Mutating a minibinder against ATPase P

The target was ATPase P from Bacillota, and the sequence shown may be a single domain of it.

Target sequence: MDKVLVYDIPGRGTLEIRHLVLDLNGTIAFQGKIRESTRRLINELSRRVKVYVLTADTRGKAHHLCSSLEAEVCLIEKGREKEGKAEFIREKGSGETIALGNGDNDQLMLEASLLGIVVLGEEGCSVPSLLKADMVVKDVDTALGILLDPDTLKATLRG

Starting minibinder: MSDASFLSFKGGRDIVLALDEESARVLARILARHGWSLTSASRRGALSRWRLRRNGEFRVLRR

Backbone model:
Amino acid sequence: MDKVLVYDIPGRGTLEIRHLVLDLNGTIAFQGKIRESTRRLINELSRRVKVYVLTADTRGKAHHLCSSLEAEVCLIEKGREKEGKAEFIREKGSGETIALGNGDNDQLMLEASLLGIVVLGEEGCSVPSLLKADMVVKDVDTALGILLDPDTLKATLRG
Amino acid sequence: MSDASFLSFKGGRDIVLALDEESARVLARILARHGWSLTSASRRGALSRWRLRRNGEFRVLRR
Repeated sequence: MDKVLVYDIPGRGTLEIRHLVLDLNGTIAFQGKIRESTRRLINELSRRVKVYVLTADTRGKAHHLCSSLEAEVCLIEKGREKEGKAEFIREKGSGETIALGNGDNDQLMLEASLLGIVVLGEEGCSVPSLLKADMVVKDVDTALGILLDPDTLKATLRG
Repeated sequence: MSDASFLSFKGGRDIVLALDEESARVLARILARHGWSLTSASRRGALSRWRLRRNGEFRVLRR
């Protein structure tokens, strides 16, 4: 059962996305909470692409926050978050991966991903991450909504 | 995707701002000071979509 999102982008080719990688705190979670609308969008995407949530939080805290998400929660080594997130992207296959982040620790994974999306949200984003991203989106629900609709992503990325 | 195809796609120095128009304008102005140029703009619903291309990290035209 191979989940693949396919986007045909005029002038850029066909993107075959097998991995959607989401940073937790600051990206899909704000003040320790994930909005219900965000949970629904993630779970809808999980039917079409393999979804991962990356965090350096403790296992218990991560499982509590992500308990209703249809996503694989992956713990990143504290003190090496920037490098560890990028290594995760490369292990999954950079050319098949979309990543969402906002913080300084996300900059290398956004750069390593085929499509790196920085989300401003209510916490803002780090400037290094913004400058390494391919796309800047106002909030996470808007970003996830764009990914759910191939025509919307096509319109967003076409020249 | 092969490494060559990945570099071809990613090696374009484009960024897309999918923001409200005021935020897009502010950020595009900042990016312009760092060598980015607006190449297209469109609006879809409440979001403006601005595409910018970076012309190089050492734009000497800043003189």

All structures and outcomes described here were predicted by a model, and none was measured in an experiment.

Step 1 introduced R51K into the binder's third strand, and the ranking was essentially unchanged. The mutation exchanged one long, positive side chain for another. The model could not place either version on the target with confidence, so there were no contacts to compare. The starting design remained the baseline, the best design so far.

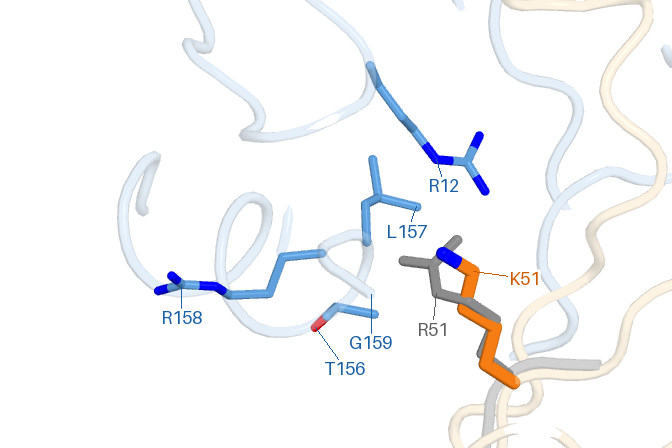
R51K near target Arg12 and Thr156 to Gly159, with the old side chain in gray, the new one in orange and target residues in blue. Each close-up shows one of several predicted models, with close polar atoms joined by dashes; the text counts only contacts that most of the models share.

Step 2 combined A18S and L19K in the first strand with R44M in the second, and it ranked worse. The binder still had no reliable placement. The first strand had become more polar and the second had lost a charge, but these effects could not be separated.

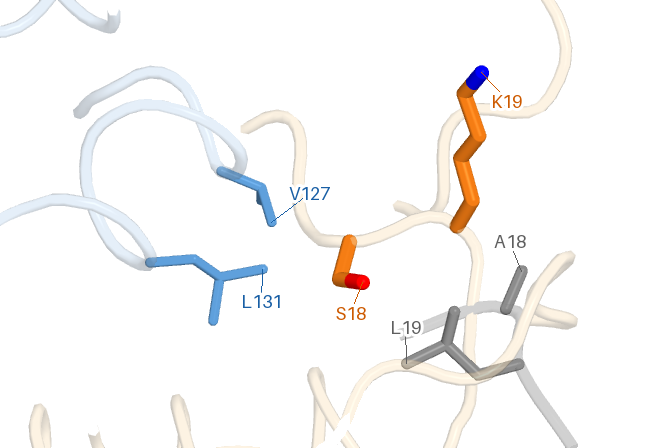
A18S and L19K with target Val127 and Leu131, the old binder superimposed on the new pose.

In step 3, F6V left the ranking about where it was. Valine replaced an aromatic ring in the first helix with a small, branched side chain. With both poses uncertain, this said little about what position 6 would need within an interface.

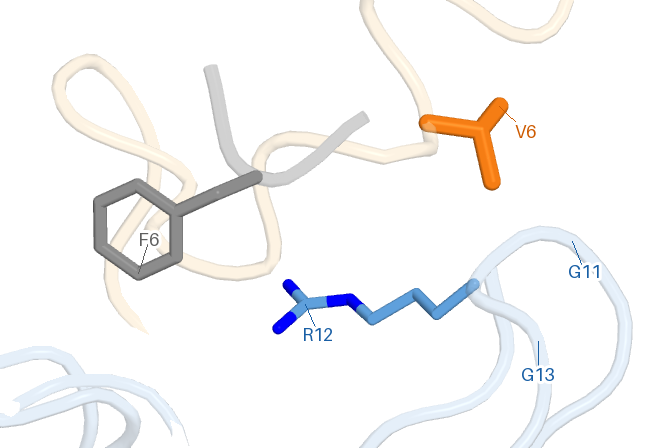
F6V with target Gly11, Arg12 and Gly13, the old binder superimposed on the new pose.

Step 4, comprising L17D, A18K and R49A, was computed to be unfavorable. It put charges at neighboring nonpolar positions in the first strand and removed one from the third. No dependable pose emerged, so the decline could not be traced to any contact.

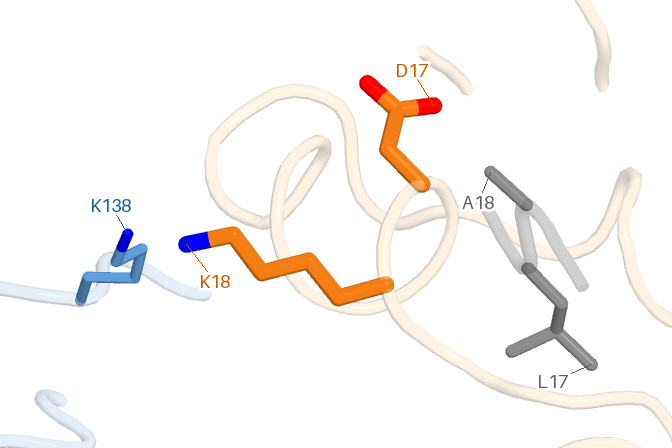
L17D and A18K with target Lys138, the old binder superimposed on the new pose.

Step 5 made L31V in the second helix, and the binder was less likely to bind, by the model. Valine is shorter than leucine and less suited to helices, either of which might have mattered, but again there was no trustworthy interface to inspect. The starting sequence stayed in place.

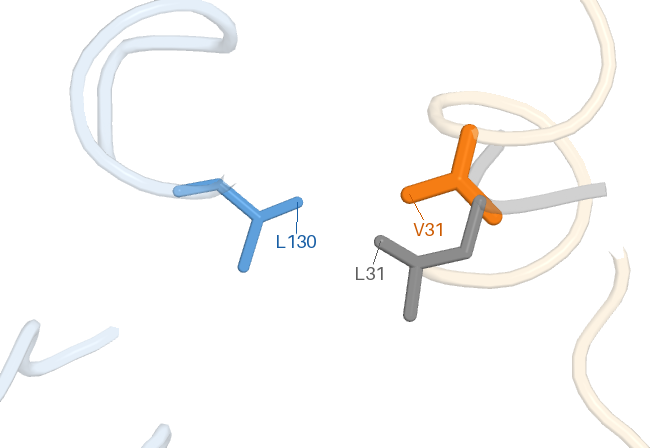
L31V with target Leu130, the old binder superimposed on the new pose.

Step 6 made F9Y in the first helix, and the modelled interface improved greatly. Where the phenylalanine design had lacked a convincing pose, Tyr9 now rested against target Arg12, Leu15 and Leu114. An aromatic ring suits such a site, since it can lie against both leucines and arginine. The only chemical difference was a hydroxyl group, yet no hydrogen bond from it was identified, so the contacts did not fully explain the gain. This design became the baseline.

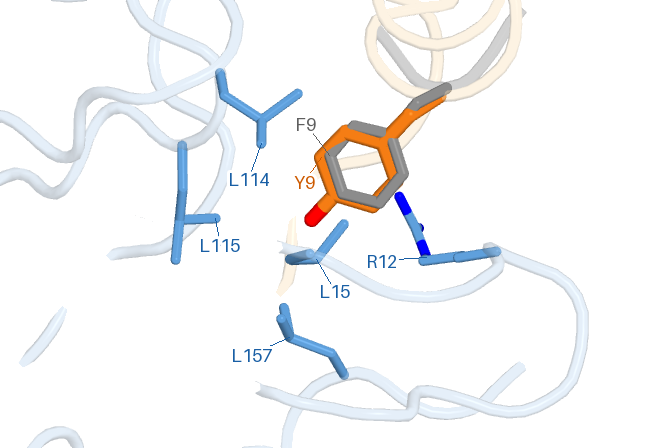
F9Y with target Arg12, Leu15, Leu114, Leu115 and Leu157.

In step 7, D20Y ranked far worse. Asp20, in the loop after the binder's first strand, had formed a salt bridge with target Lys138. Tyrosine could lean on that lysine but could not balance its charge. Binder Ser23 also lost its hydrogen bond to Lys138, and Ile30 left target Leu130. New packing by binder Leu47 and Arg51 did not compensate, suggesting that Lys138 was better served by charged and polar partners.

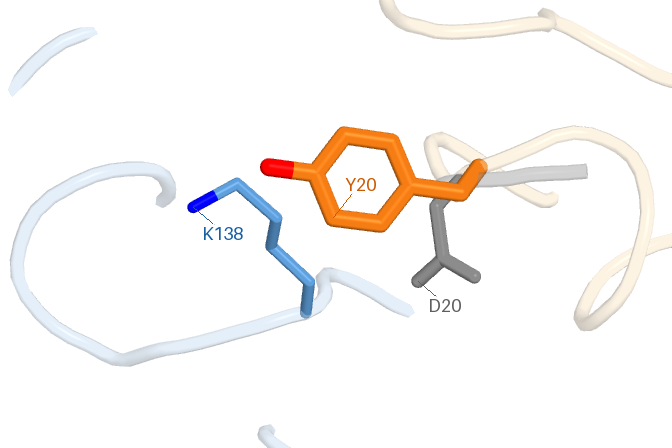
D20Y beside target Lys138.

Step 8 brought together F6Q, R49Q and R51E, and the modelled interface deteriorated. Phe6 had covered target Ser94, Gly95, Ser113 and Leu114, whereas glutamine only grazed Gly95 and Leu114. In the third strand, Arg49 had hydrogen-bonded to the backbone of target Ala155 and leaned on Thr156, while Arg51 had bonded to the backbone of Leu157 and Arg158. Neither replacement kept a stable contact. Some contacts formed elsewhere, but with both regions weakened, no single mutation could be blamed.

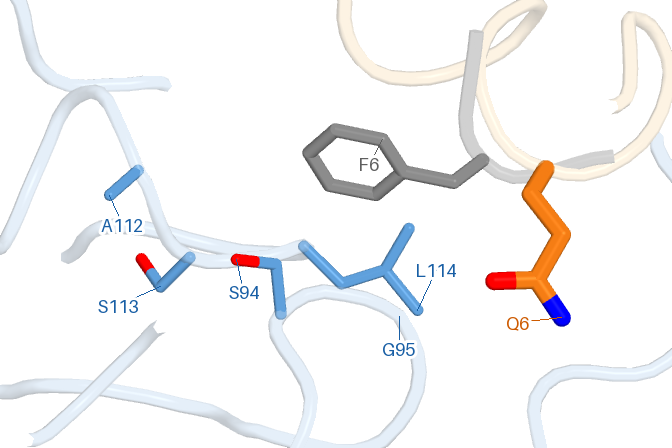
F6Q with target Ser94, Gly95, Ala112, Ser113 and Leu114.

Step 9 tested F6H alone, which was computed to be unfavorable. Histidine made no lasting contact with the patch that Phe6 had covered, and binder Met1 came away from target Leu114, although Tyr9 gained packing on Asp134 and Leu157. A smaller, more polar ring was probably a poorer cover for this surface.

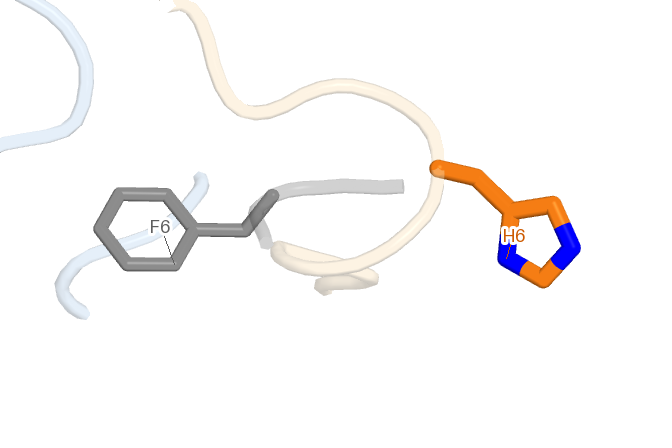
F6H with the old binder superimposed on the new pose and no target residue near enough to draw.

Step 10 isolated R51E, and the design ranked worse. Arg51 sat near the like charge of target Arg12, so reversing its charge might have seemed helpful. However, glutamate found no steady partner, and the hydrogen bonds to the backbone of target Leu157 and Arg158 disappeared. Binder Asp14 also lost its salt bridge to target Arg12, and Ser23 its bond to Lys138. Arginine's reach and ability to donate hydrogen bonds apparently outweighed the nearby repulsion.

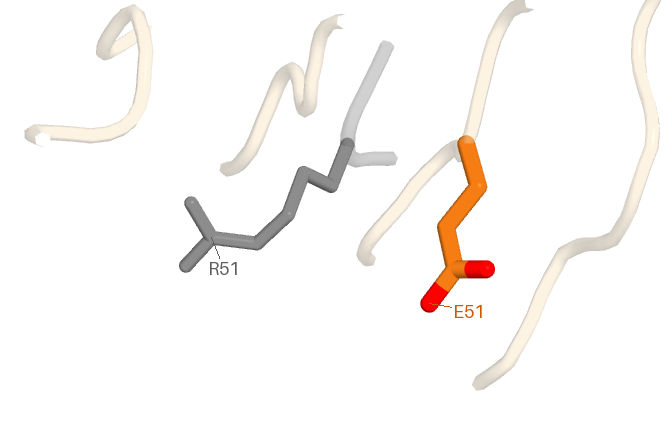
R51E with the old binder superimposed on the new pose and no target residue close enough to show.

With K10Q in step 11, the binder was much less likely to bind, by the model. Lys10, in the first helix, had formed a salt bridge with target Asp134 and hydrogen bonds to the backbone of Leu110 and Ser113. The shorter, neutral glutamine retained none of this, and binder Met1 and Phe6 lost packing too. The lysine seemed to anchor the helix by placing a positive charge among oxygen atoms of the target.

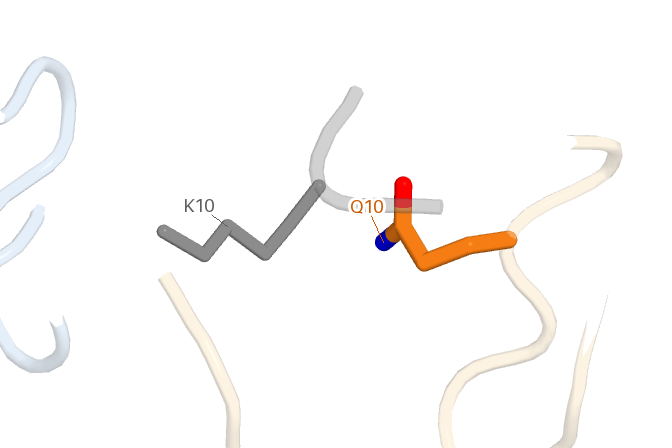
K10Q with the old binder superimposed on the new pose and no target residue within drawing range.

Step 12 was V16I, computed to be strongly unfavorable. Val16, in the first strand, made backbone hydrogen bonds with target Asp134 and Val136 and touched Thr156. Isoleucine preserved these and also reached Leu157, while binder Ile30 lost contact with target Leu130. The extra carbon may have shifted the binder slightly, but the contacts did not account for so large a penalty.

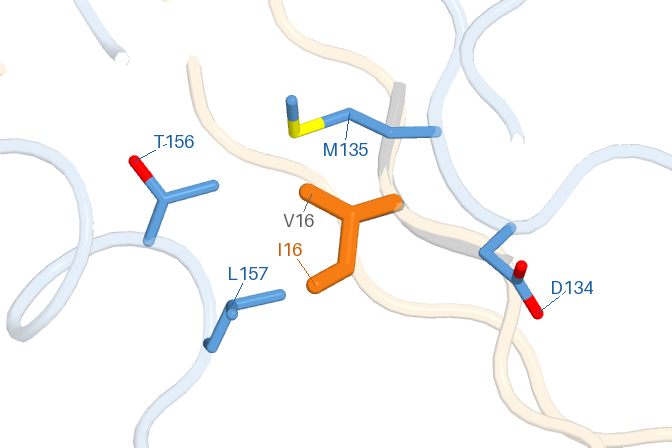
V16I with target Asp134, Met135, Thr156 and Leu157.

In step 13, F6Y made the modelled interface deteriorate sharply. Tyrosine kept contact with target Ser94, reached Ala112 and hydrogen-bonded to the backbone of Glu111. It gave up Gly95, Ser113 and Leu114, however, and binder Met1 also left Leu114. As with glutamine and histidine, a more polar side chain appeared to disrupt the packing. Adding a hydroxyl thus had opposite predicted effects at positions 6 and 9.

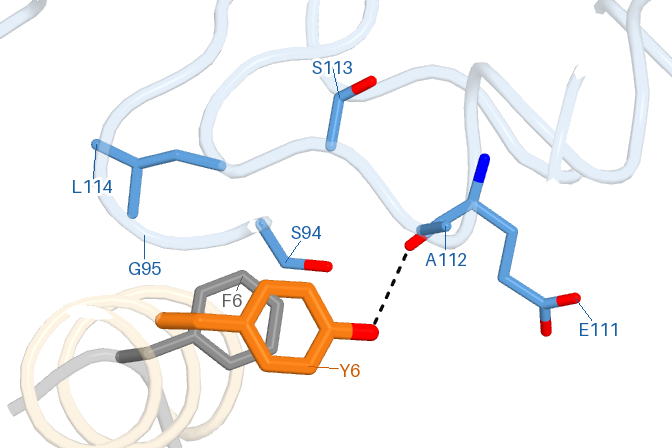
F6Y with target Ser94, Gly95 and Glu111 to Leu114.

Step 14 tried M1L at the binder's N-terminus, and it ranked worse. Methionine had lain against target Leu114, but leucine held no consistent contact. Both are hydrophobic, so the difference may have come from methionine's longer, unbranched shape.

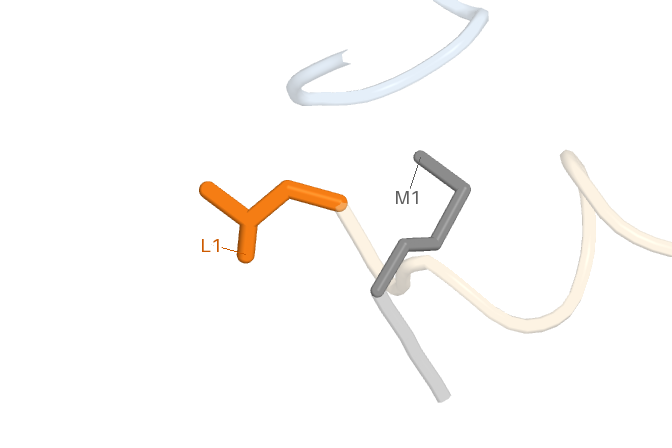
M1L with the old binder superimposed on the new pose and no target residue near enough to include.

Step 15 placed M1F at the same position, and the result was far worse in the ranking. The model lost confidence in the whole pose, leaving no contacts to explain the result. Taken with leucine, this suggested that methionine's flexibility mattered more beside target Leu114 than hydrophobic bulk did.

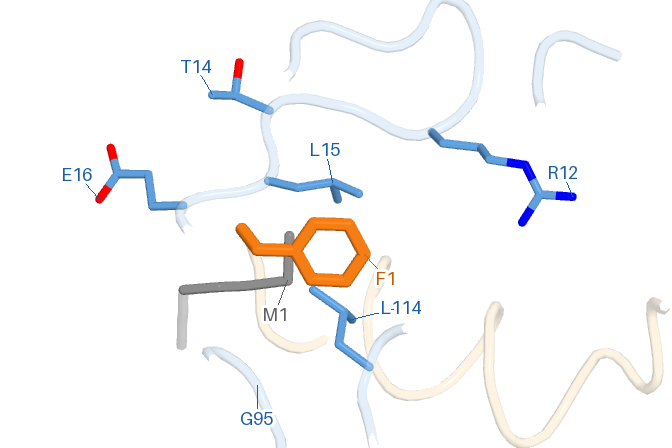
M1F with target Arg12, Thr14, Leu15, Glu16, Gly95 and Leu114, the variant superimposed on the earlier pose.

Step 16 joined K10R with S23E and I30A, and the set was computed to be highly unfavorable. It altered the lysine at target Asp134 and, in the second helix, both the serine bonded to Lys138 and the isoleucine resting on Val127 and Leu130. No reliable pose survived. Arginine's bulkier tip, the longer acidic side chain or the lost hydrophobic surface could each have contributed. The F9Y design remained the baseline.

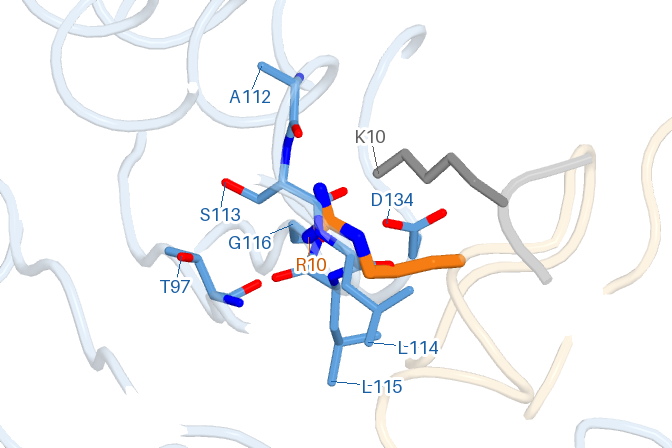
K10R with target Thr97, Ala112 to Gly116 and Asp134, the variant superimposed on the earlier pose.

Step 17 combined Y9W, G12R and R44L, and the binder was more likely to bind, by the model. Trp9 kept the packing on target Arg12, Leu15 and Leu114 and added a hydrogen bond to the Leu114 backbone, something its indole NH is equipped to do. Binder Gly12 had made no regular contact, but the arginine replacing it lay against target Arg12 despite their shared charge. Leu44 touched target Thr156, whereas Arg44 had touched Ala155.

Elsewhere, binder Ala18 gained a backbone hydrogen bond with target Lys138 and Arg49 gained one to the Thr156 backbone, while Lys10 lost packing on Asp134 but kept its salt bridge. No mutation could be credited individually, and all three were carried into the new baseline.

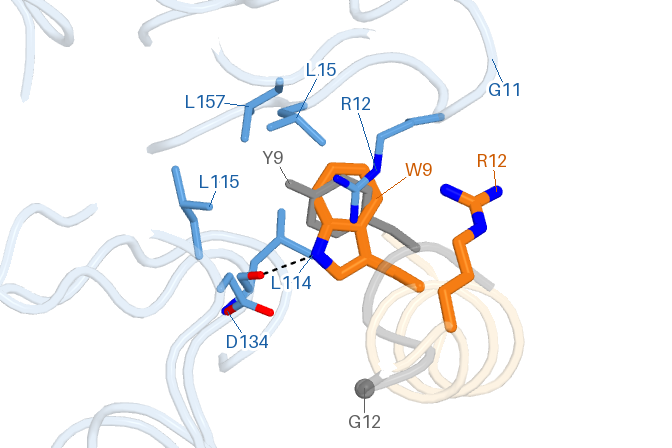
Y9W and G12R with target Gly11, Arg12, Leu15, Leu114, Leu115, Asp134 and Leu157.

Step 18 made H34N, W36F and the reversion L44R, and it ranked worse. Asn34 kept the contact with target Leu131, and Phe36 sat more firmly against that leucine than tryptophan had. Arg44, however, gave up Thr156 and lay near the positive target Arg158. Binder Arg12 lost its packing, and the newly gained bonds from Ala18 and Arg49 vanished. Repulsion at position 44 was a plausible cause, but it was not tested alone.

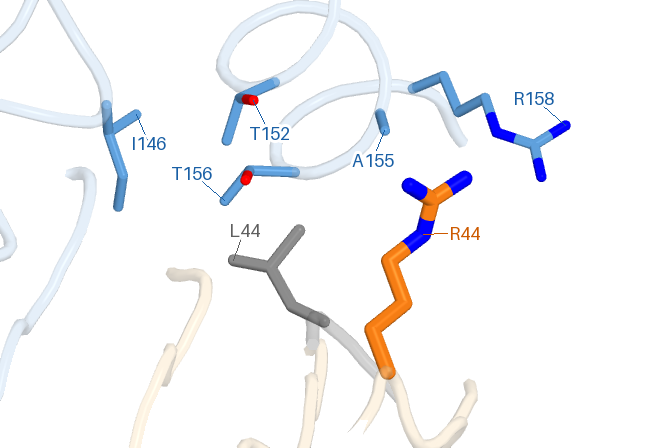
L44R with target Ile146, Thr152, Ala155, Thr156 and Arg158.

The best design overall was that of step 17, which differed from the start by F9W, G12R and R44L. It ranked far better than the starting design and had a confidently predicted interface.

Final minibinder: MSDASFLSWKGRRDIVLALDEESARVLARILARHGWSLTSASRLGALSRWRLRRNGEFRVLRR

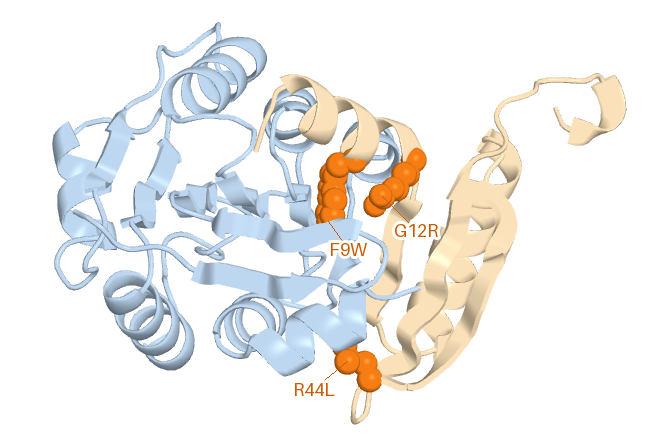
The final complex, with the target in pale blue, the binder in pale orange and the side chains that differ from the start as orange spheres.

The predictions favored a binder whose first strand paired with the target backbone, through Val16 and Ala18, along target Asp134, Val136 and Lys138. In and before the first helix, they favored flexible Met1 and nonpolar Phe6 around target Gly95 and Leu114, tyrosine or tryptophan at position 9 against target Arg12, Leu15 and Leu114, and Lys10 facing Asp134. They also favored acidic Asp20 at target Lys138 and Arg51 donating hydrogen bonds to the target's C-terminal backbone. Binder Ser23 and Arg49 supported these two sites, Leu44 touched target Thr156, and hydrophobic Leu27, Ile30 and Leu31 covered target Leu130, although the evidence for these was less direct.

The predictions argued against more polar side chains at position 6, branched or aromatic ones at position 1, extra bulk at position 16, neutralizing positions 10 or 20, and reversing the charge at position 51. A new contact was not enough to improve the ranking, especially when it came at the expense of existing ones.